Scientist: The target is a putative pre-16S rRNA nuclease from a Sphingomonadales bacterium: MPRFIALDYGRKRCGIAHSDADGRIALGLDTVETTALMKYLDAYPAWNEVQALILGLPLQANQMPSENAERTLAFGRKLAAKRPQIPIYLMDERFTSVMAHQSLLESGASRNIRRDKGVVDQIAAVILLQDFLEMHHHDRTERLPILAL

The starting minibinder is: REERIRELAASLESFLAILAELFSMYKAAVEDGDDGENAAFLKKLIENRMKRHFPYFEEKMAEIAQ

The two are predicted to dock like this:
Amino acid sequence: MPRFIALDYGRKRCGIAHSDADGRIALGLDTVETTALMKYLDAYPAWNEVQALILGLPLQANQMPSENAERTLAFGRKLAAKRPQIPIYLMDERFTSVMAHQSLLESGASRNIRRDKGVVDQIAAVILLQDFLEMHHHDRTERLPILAL
Amino acid sequence: REERIRELAASLESFLAILAELFSMYKAAVEDGDDGENAAFLKKLIENRMKRHFPYFEEKMAEIAQ
Repeated sequence: MPRFIALDYGRKRCGIAHSDADGRIALGLDTVETTALMKYLDAYPAWNEVQALILGLPLQANQMPSENAERTLAFGRKLAAKRPQIPIYLMDERFTSVMAHQSLLESGASRNIRRDKGVVDQIAAVILLQDFLEMHHHDRTERLPILAL
Repeated sequence: REERIRELAASLESFLAILAELFSMYKAAVEDGDDGENAAFLKKLIENRMKRHFPYFEEKMAEIAQ
């Protein structure tokens, strides 16, 4: 049963999405402070169902890695060390629907149109996971790099 | 049983909250006269999420009713 978790790792806050137990739909899970992310993930109840983690990389077209990309990779290595049986896919946000419309997502995150805490912050993670599930459904995840320890 | 019902309810609540926020963003993009890439992106995103999620929830609700 393939469940997936996607992370939109930020400097201060991280958006978290997860799938259903069969990897069919992408759902917002939570938004947490970055310093609390590992503790939050440790408490996630369904690790026995998780087939893979997805980690979004906020890369720029001509500059790699960015400071936040380096922080993201460093966190990813801690995750991989803690759960070595679960591969971590890296998704380059430059080529996802998230990057194509990032200014819109940032605008929505800053607006006071019913700011349910964290819901807007979860949208990037949900889009990232939804893109991954499409690739997975079409058997195209082999093109994605997997984070090495 | 009750654990599956709770998980399904939480999943539905999460889906609806994000869908509502996406629709609010879409409405704002259209009202600002932004008929371009942003409105089209949000419309497609909303449509794709509805297309994937509604059949899933219908199926899961039917399974619980049995």

Colleague: All structures and binding effects here are computed predictions, not laboratory measurements.

Scientist: In the binder, Phe15 grazes target Leu27, Phe41 rests on target Ser97 and His101, and Leu45 on target Ile127. Will F15I+F41M+L45N bind worse?

Colleague: Yes, far worse in the prediction, with no reliable pose. Making the nonpolar Leu45 contact polar may contribute.

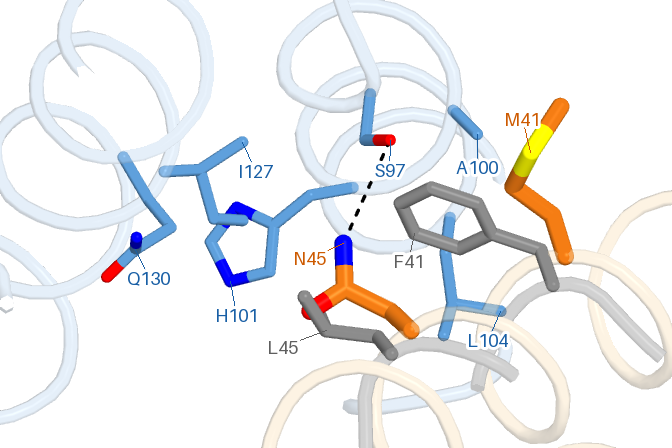
F41M and L45N near target His101 and Ile127, with old side chains gray, new ones orange and target residues blue. These views use one predicted model apiece and draw its polar contacts as dashes; the description keeps to bonds found in a majority of the models.

Scientist: On the first helix, Ser14 hydrogen-bonds to target Gly28's backbone, Glu21 meets target Val120 and Ile123, and Met25 covers target Leu104, Leu105 and Gly108. Does S14H+E21A+M25L strengthen binding?

Colleague: No, predicted binding weakens. His14 loses the hydrogen bond, while Ala21 and Leu25 make only glancing contacts. Leucine may lack methionine's reach.

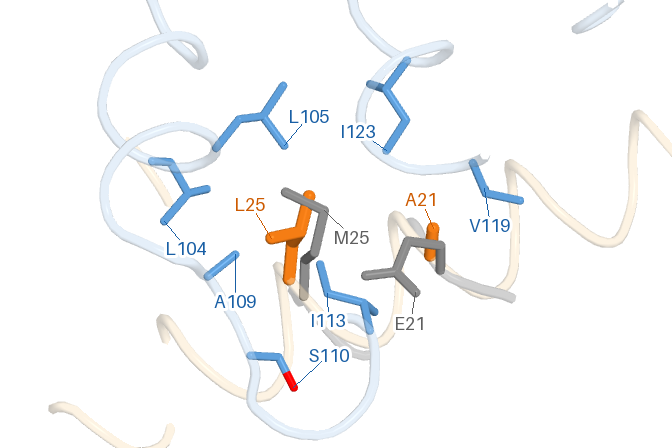
M25L and E21A near target Leu104, Leu105 and Ile123.

Scientist: Binder Ala28 brushes target Arg111, while second-helix His53 contacts target Ile25 and hydrogen-bonds to target Ala26's backbone. Is F15Y+A28W+H53L worth synthesizing for tighter binding?

Colleague: Probably not; predicted binding looks unchanged. Tyr15 settles on target Ile25 and Leu27, perhaps compensating as Leu53 disengages. Trp28 adds little.

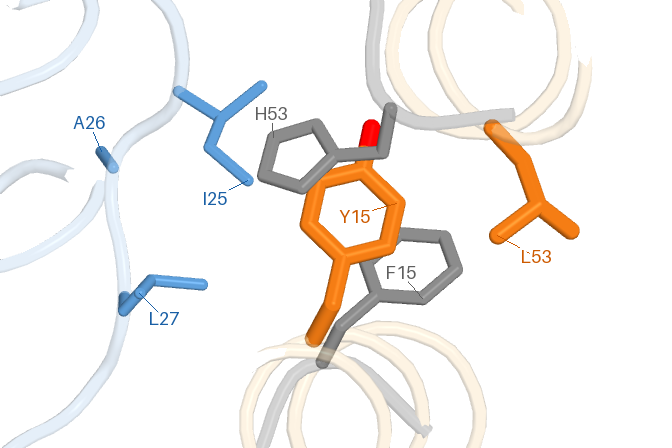
F15Y and H53L beside target Ile25, Ala26 and Leu27.

Scientist: Binder Arg49 hydrogen-bonds to target Gln130 and Ala26's backbone. After F15Y+R49Q+H53N, does binding go down?

Colleague: Yes, it is predicted to fall. Gln49 keeps the Gln130 bond, but both bonds to Ala26 vanish, this time without better packing from Tyr15, which may explain it.

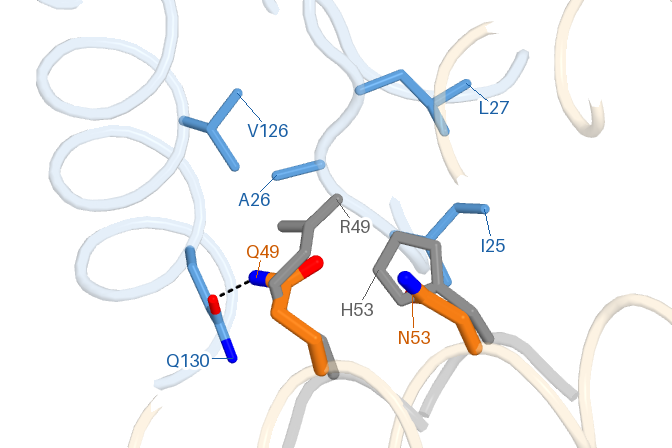
R49Q and H53N near target Ala26 and Gln130.

Scientist: Binder Ile18 sits against target Val126. Will I18L+E21Y+H53S bind worse?

Colleague: Yes, worse as modelled. Leu18 and Tyr21 both pack against target Ile123, but Ser53 loses the backbone bond and most Ile25 contact. Other mutants may help separate those effects.

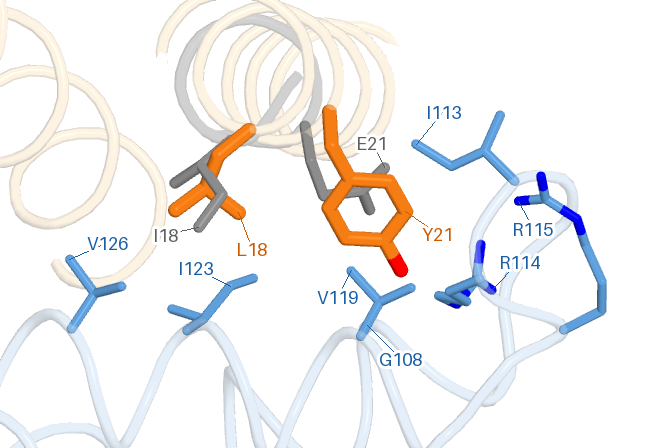
E21Y and I18L near target Val119, Ile123 and Val126.

Scientist: Binder Glu7 forms a salt bridge with target Arg3, and Lys60 with target Asp22. Does E7D+A28E+K60R tighten the hold?

Colleague: No, predicted binding stays roughly level. The shorter Asp7 loses its bridge, Glu28 gains one with target Arg115, and Arg60 preserves lysine's. The trade seems even.

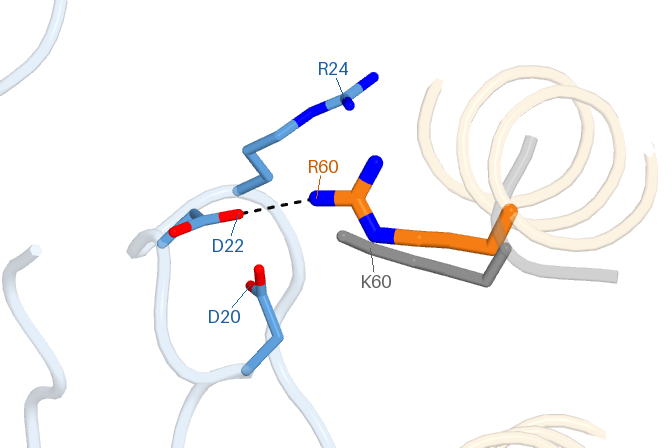
K60R beside target Asp20, Asp22 and Arg24.

Scientist: Binder Ser24 has no stable contact, Glu37 skims target His101, and Leu42 leans on target Leu104. Is S24P+E37D+L42Y worth making?

Colleague: Probably not; the prediction hardly moves. Tyr42 hydrogen-bonds to His101 and Pro24 meets target Ile113, but binder Met25 leaves target Leu104 and Leu105, possibly cancelling the gains.

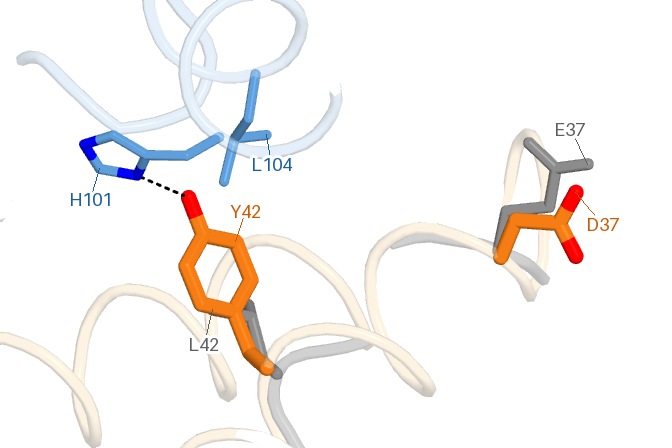
L42Y and E37D near target His101 and Leu104.

Scientist: Binder Arg52 bonds to target Arg24's backbone and pairs with target Glu134; binder Glu59 pairs with Arg24. Does binding drop after E37Y+R52F+E59D?

Colleague: Yes, sharply in the model. Tyr37 reaches target Ala100 and Asp59 keeps its bridge, but Phe52 gives up arginine's polar bonds without packing well in exchange, a plausible cost.

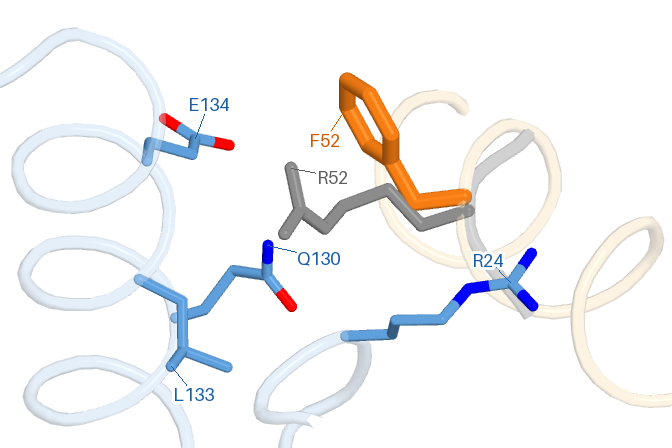
R52F near target Arg24, Gln130 and Glu134.

Scientist: Back to Ser14, Leu42 and Lys60, at target Gly28, Leu104 and Asp22. Will S14M+L42V+K60F bind worse?

Colleague: Yes, much worse by prediction, and no dependable pose emerges. Methionine cannot make serine's hydrogen bond, nor phenylalanine lysine's salt bridge, so either could matter.

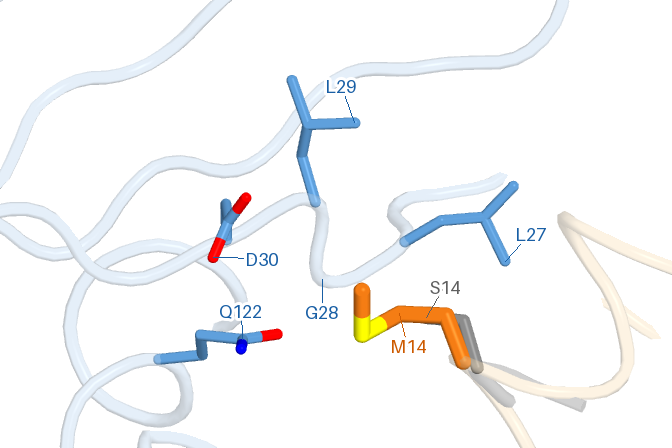
S14M overlaid on the parent's pose, near target Leu27, Gly28 and Gln122.

Scientist: Glu21 lies on target Val120 and Ile123, Ala28 near target Arg111, and Arg52 at target Glu134. Does E21A+A28D+R52I strengthen binding?

Colleague: Yes, predicted binding improves, and this becomes the parent. Asp28 forms a salt bridge with Arg111, Ile52 packs against target Gln130, and Ala21 removes a charge from a nonpolar patch. Any could help, though E21A also appeared in a weaker mutant.

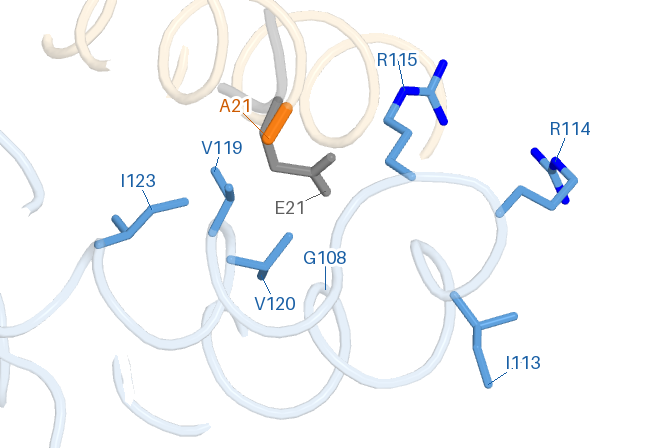
E21A near target Val119, Val120 and Ile123.

Scientist: Binder Asp35, in the loop, and Asn48 make no lasting contacts; Arg49 still bonds to target Ala26. Is D35Q+N48R+R49L worth synthesizing?

Colleague: Yes, likely: it is predicted to bind better and becomes the parent. Arg48 lies along target Gln130 and bridges to target Asp131 and Glu134. Matching that acidic pair probably outweighs the bond Leu49 gives up. Gln35 stays clear of the target.

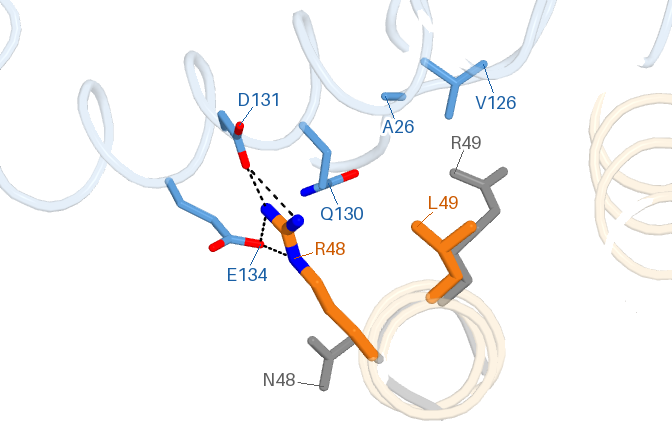
N48R and R49L near target Gln130, Asp131 and Glu134.

Scientist: Binder Ser24 now grazes target Asn112, Tyr26 has no steady partner, and Asn38 rests on target Leu104. Does S24E+Y26H+N38L lower binding?

Colleague: No, it stays level in the model. Leu38 keeps the Leu104 contact, while Glu24 and His26 offer little. Binder Asp28 loses its bridge without evident cost.

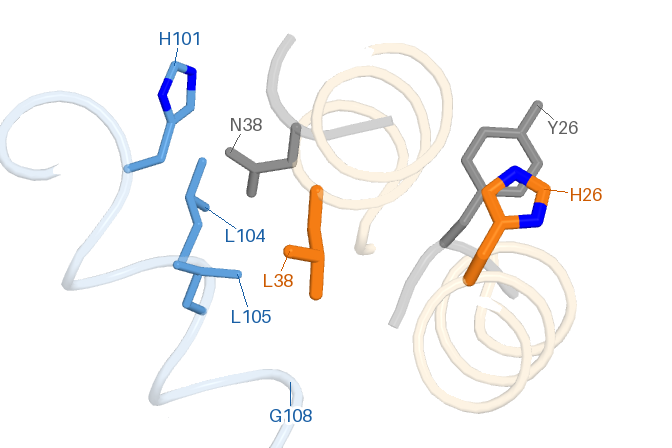
N38L and Y26H near target Leu104 and Leu105.

Scientist: Binder Ala20 makes no steady contact, and Leu22 sits on target Ile123. Will A20D+L22F+N38A bind worse?

Colleague: Yes, far worse as computed. Phe22 and Ala38 retain their partners, but binder Ile18, Met25 and Asp28 each lose an interaction. The bulky ring may disturb the first helix's seating.

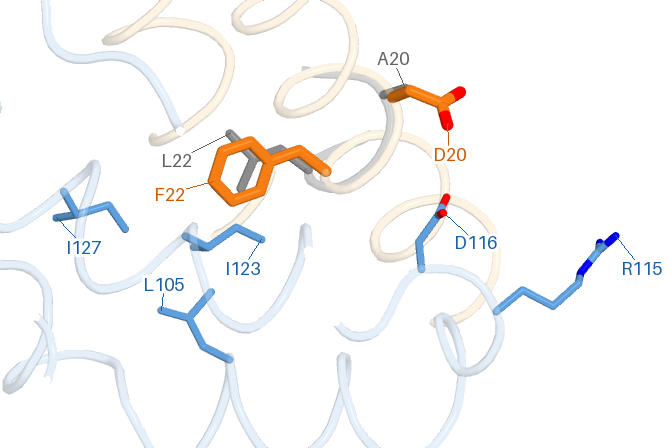
L22F and A20D near target Leu105, Asp116 and Ile123.

Scientist: Arg48 holds target Asp131 and Glu134, Glu59 target Arg24, and Leu42 target Leu104. Does L42Y+R48I+E59M strengthen the grip?

Colleague: No, predicted binding becomes much weaker. Ile48 loses contact and Met59 merely packs on Arg24. Tyr42, here bonded to Leu104's backbone, was tolerated earlier, so the lost salt bridges are likelier causes.

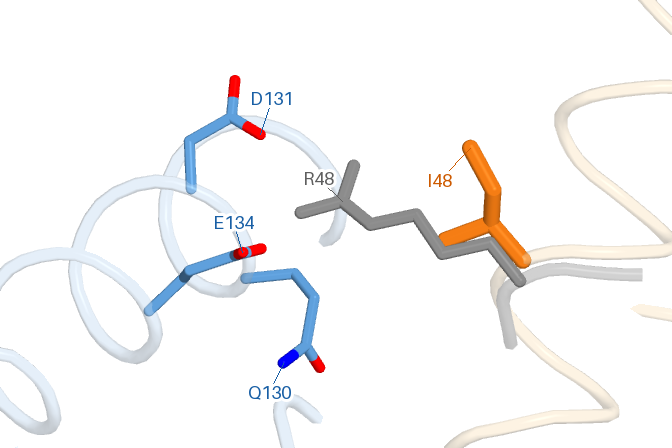
R48I near target Gln130, Asp131 and Glu134.

Scientist: Ile18 now covers target Val119 and Ile123, beside Leu22, and Lys60 pairs with target Asp22. Is I18S+L22H+K60H worth making?

Colleague: No, it is expected to bind far worse. Ser18 hardly reaches its partners, His22 puts a polar ring on Ile123, and His60 loses the bridge. Both nonpolar packing and charge pairing probably suffer.

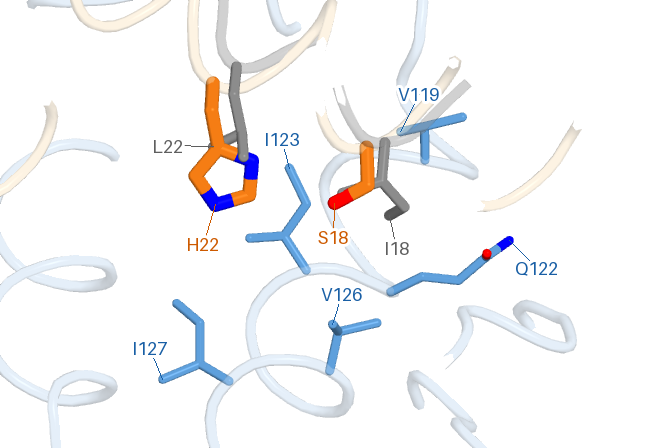
I18S and L22H near target Val119, Ile123 and Val126.

Scientist: Binder Phe57 rests on target Ile25, with Glu59 at target Arg24. After L22A+F57M+E59R, does binding decline?

Colleague: Yes, the prediction goes down. Ala22 and Met57 only brush target Ile123 and Ile25, and Arg59 replaces an attraction to Arg24 with a like charge. Each could contribute.

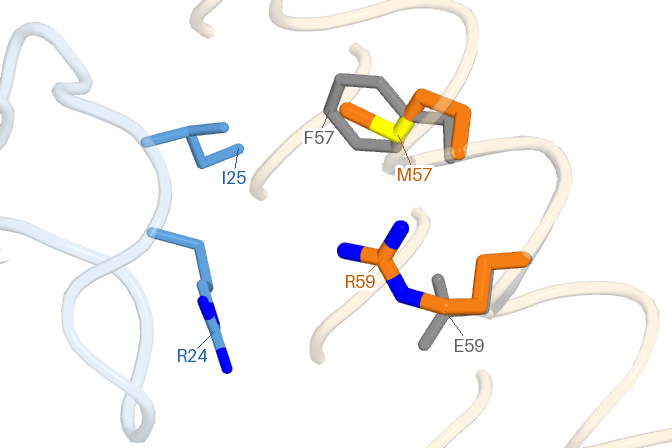
F57M and E59R beside target Arg24 and Ile25.

Scientist: Binder Ser11 touches target Leu27, Asn38 target Leu104, and His53 target Ile25 and Ala26. Will S11D+N38Y+H53A bind worse?

Colleague: No, about equally in the model. Asp11 and Ala53 keep their packing, and Tyr38 extends to target Gly108. Binder positions 14 and 53 lose their backbone bonds, so neither bond seems indispensable.

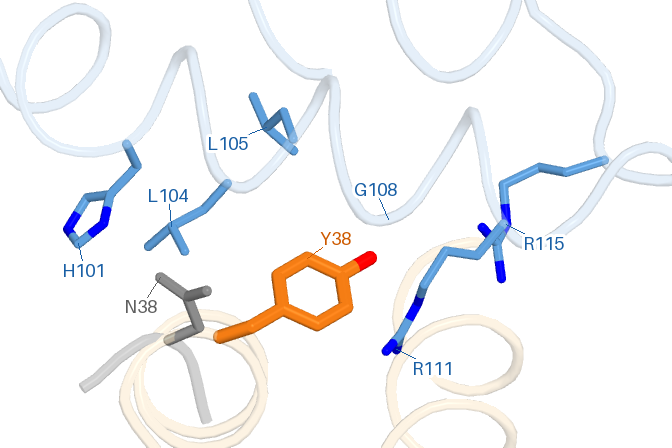
N38Y near target Leu104 and Gly108.

Scientist: Binder Ala17 lies on target Val119, Leu42 on target Leu104, and His53 on target Ile25. Does A17E+L42D+H53L strengthen binding?

Colleague: No, predicted binding weakens greatly. Glu17 approaches the like-charged target Asp116, Asp42 presses a charge against Leu104, and Leu53 disengages. H53L was tolerated before, which points toward the new acids.

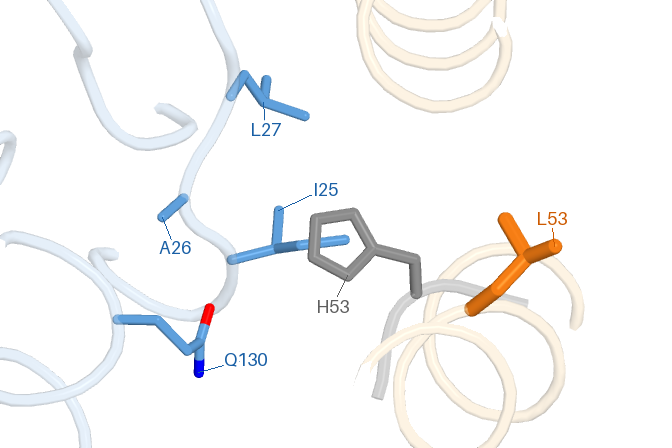
H53L near target Ile25, Ala26 and Leu27.

Scientist: Which design is best overall?

Colleague: The one carrying E21A+A28D+R52I and D35Q+N48R+R49L, predicted to bind better than the start, with a confidently modelled interface: REERIRELAASLESFLAILAALFSMYKDAVEDGDQGENAAFLKKLIERLMKIHFPYFEEKMAEIAQ

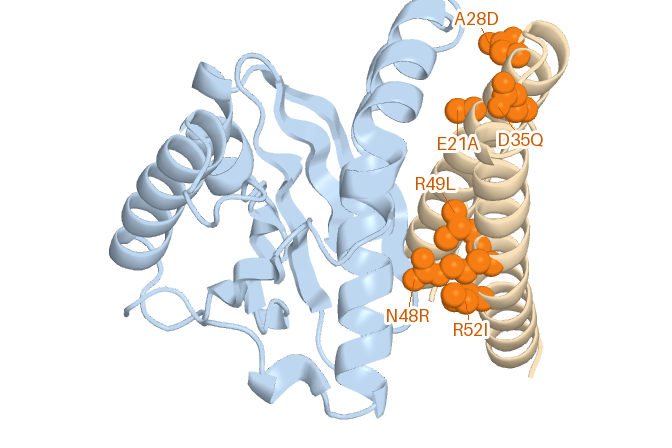
The final complex, with the target pale blue, the binder pale orange and side chains differing from the start as orange spheres.

Scientist: What does this target want from a binder?

Colleague: The mutations came in groups, so single-position preferences are inferences. The predictions favor a nonpolar center: binder Ile18 and Leu22 against target Val119 and Ile123, Met25, Phe41 and Leu42 around target Leu104, and Leu45 on target Ile127. Binder Tyr56 and Phe57 cover target Ile25, and small Ser14 suits the strand at target Gly28.

Around that center, they favor complementary charges: binder Arg48 for target Asp131 and Glu134, acids at binder 28 and 32 for target Arg111, Glu59 for target Arg24, and lysine or arginine at 60 for target Asp22. Binder positions 38 and 53 tolerate some variety. The predictions argue against polar replacements in the center, resizing Leu22, an acid near target Asp116, and surrendering salt bridges without compensating contacts.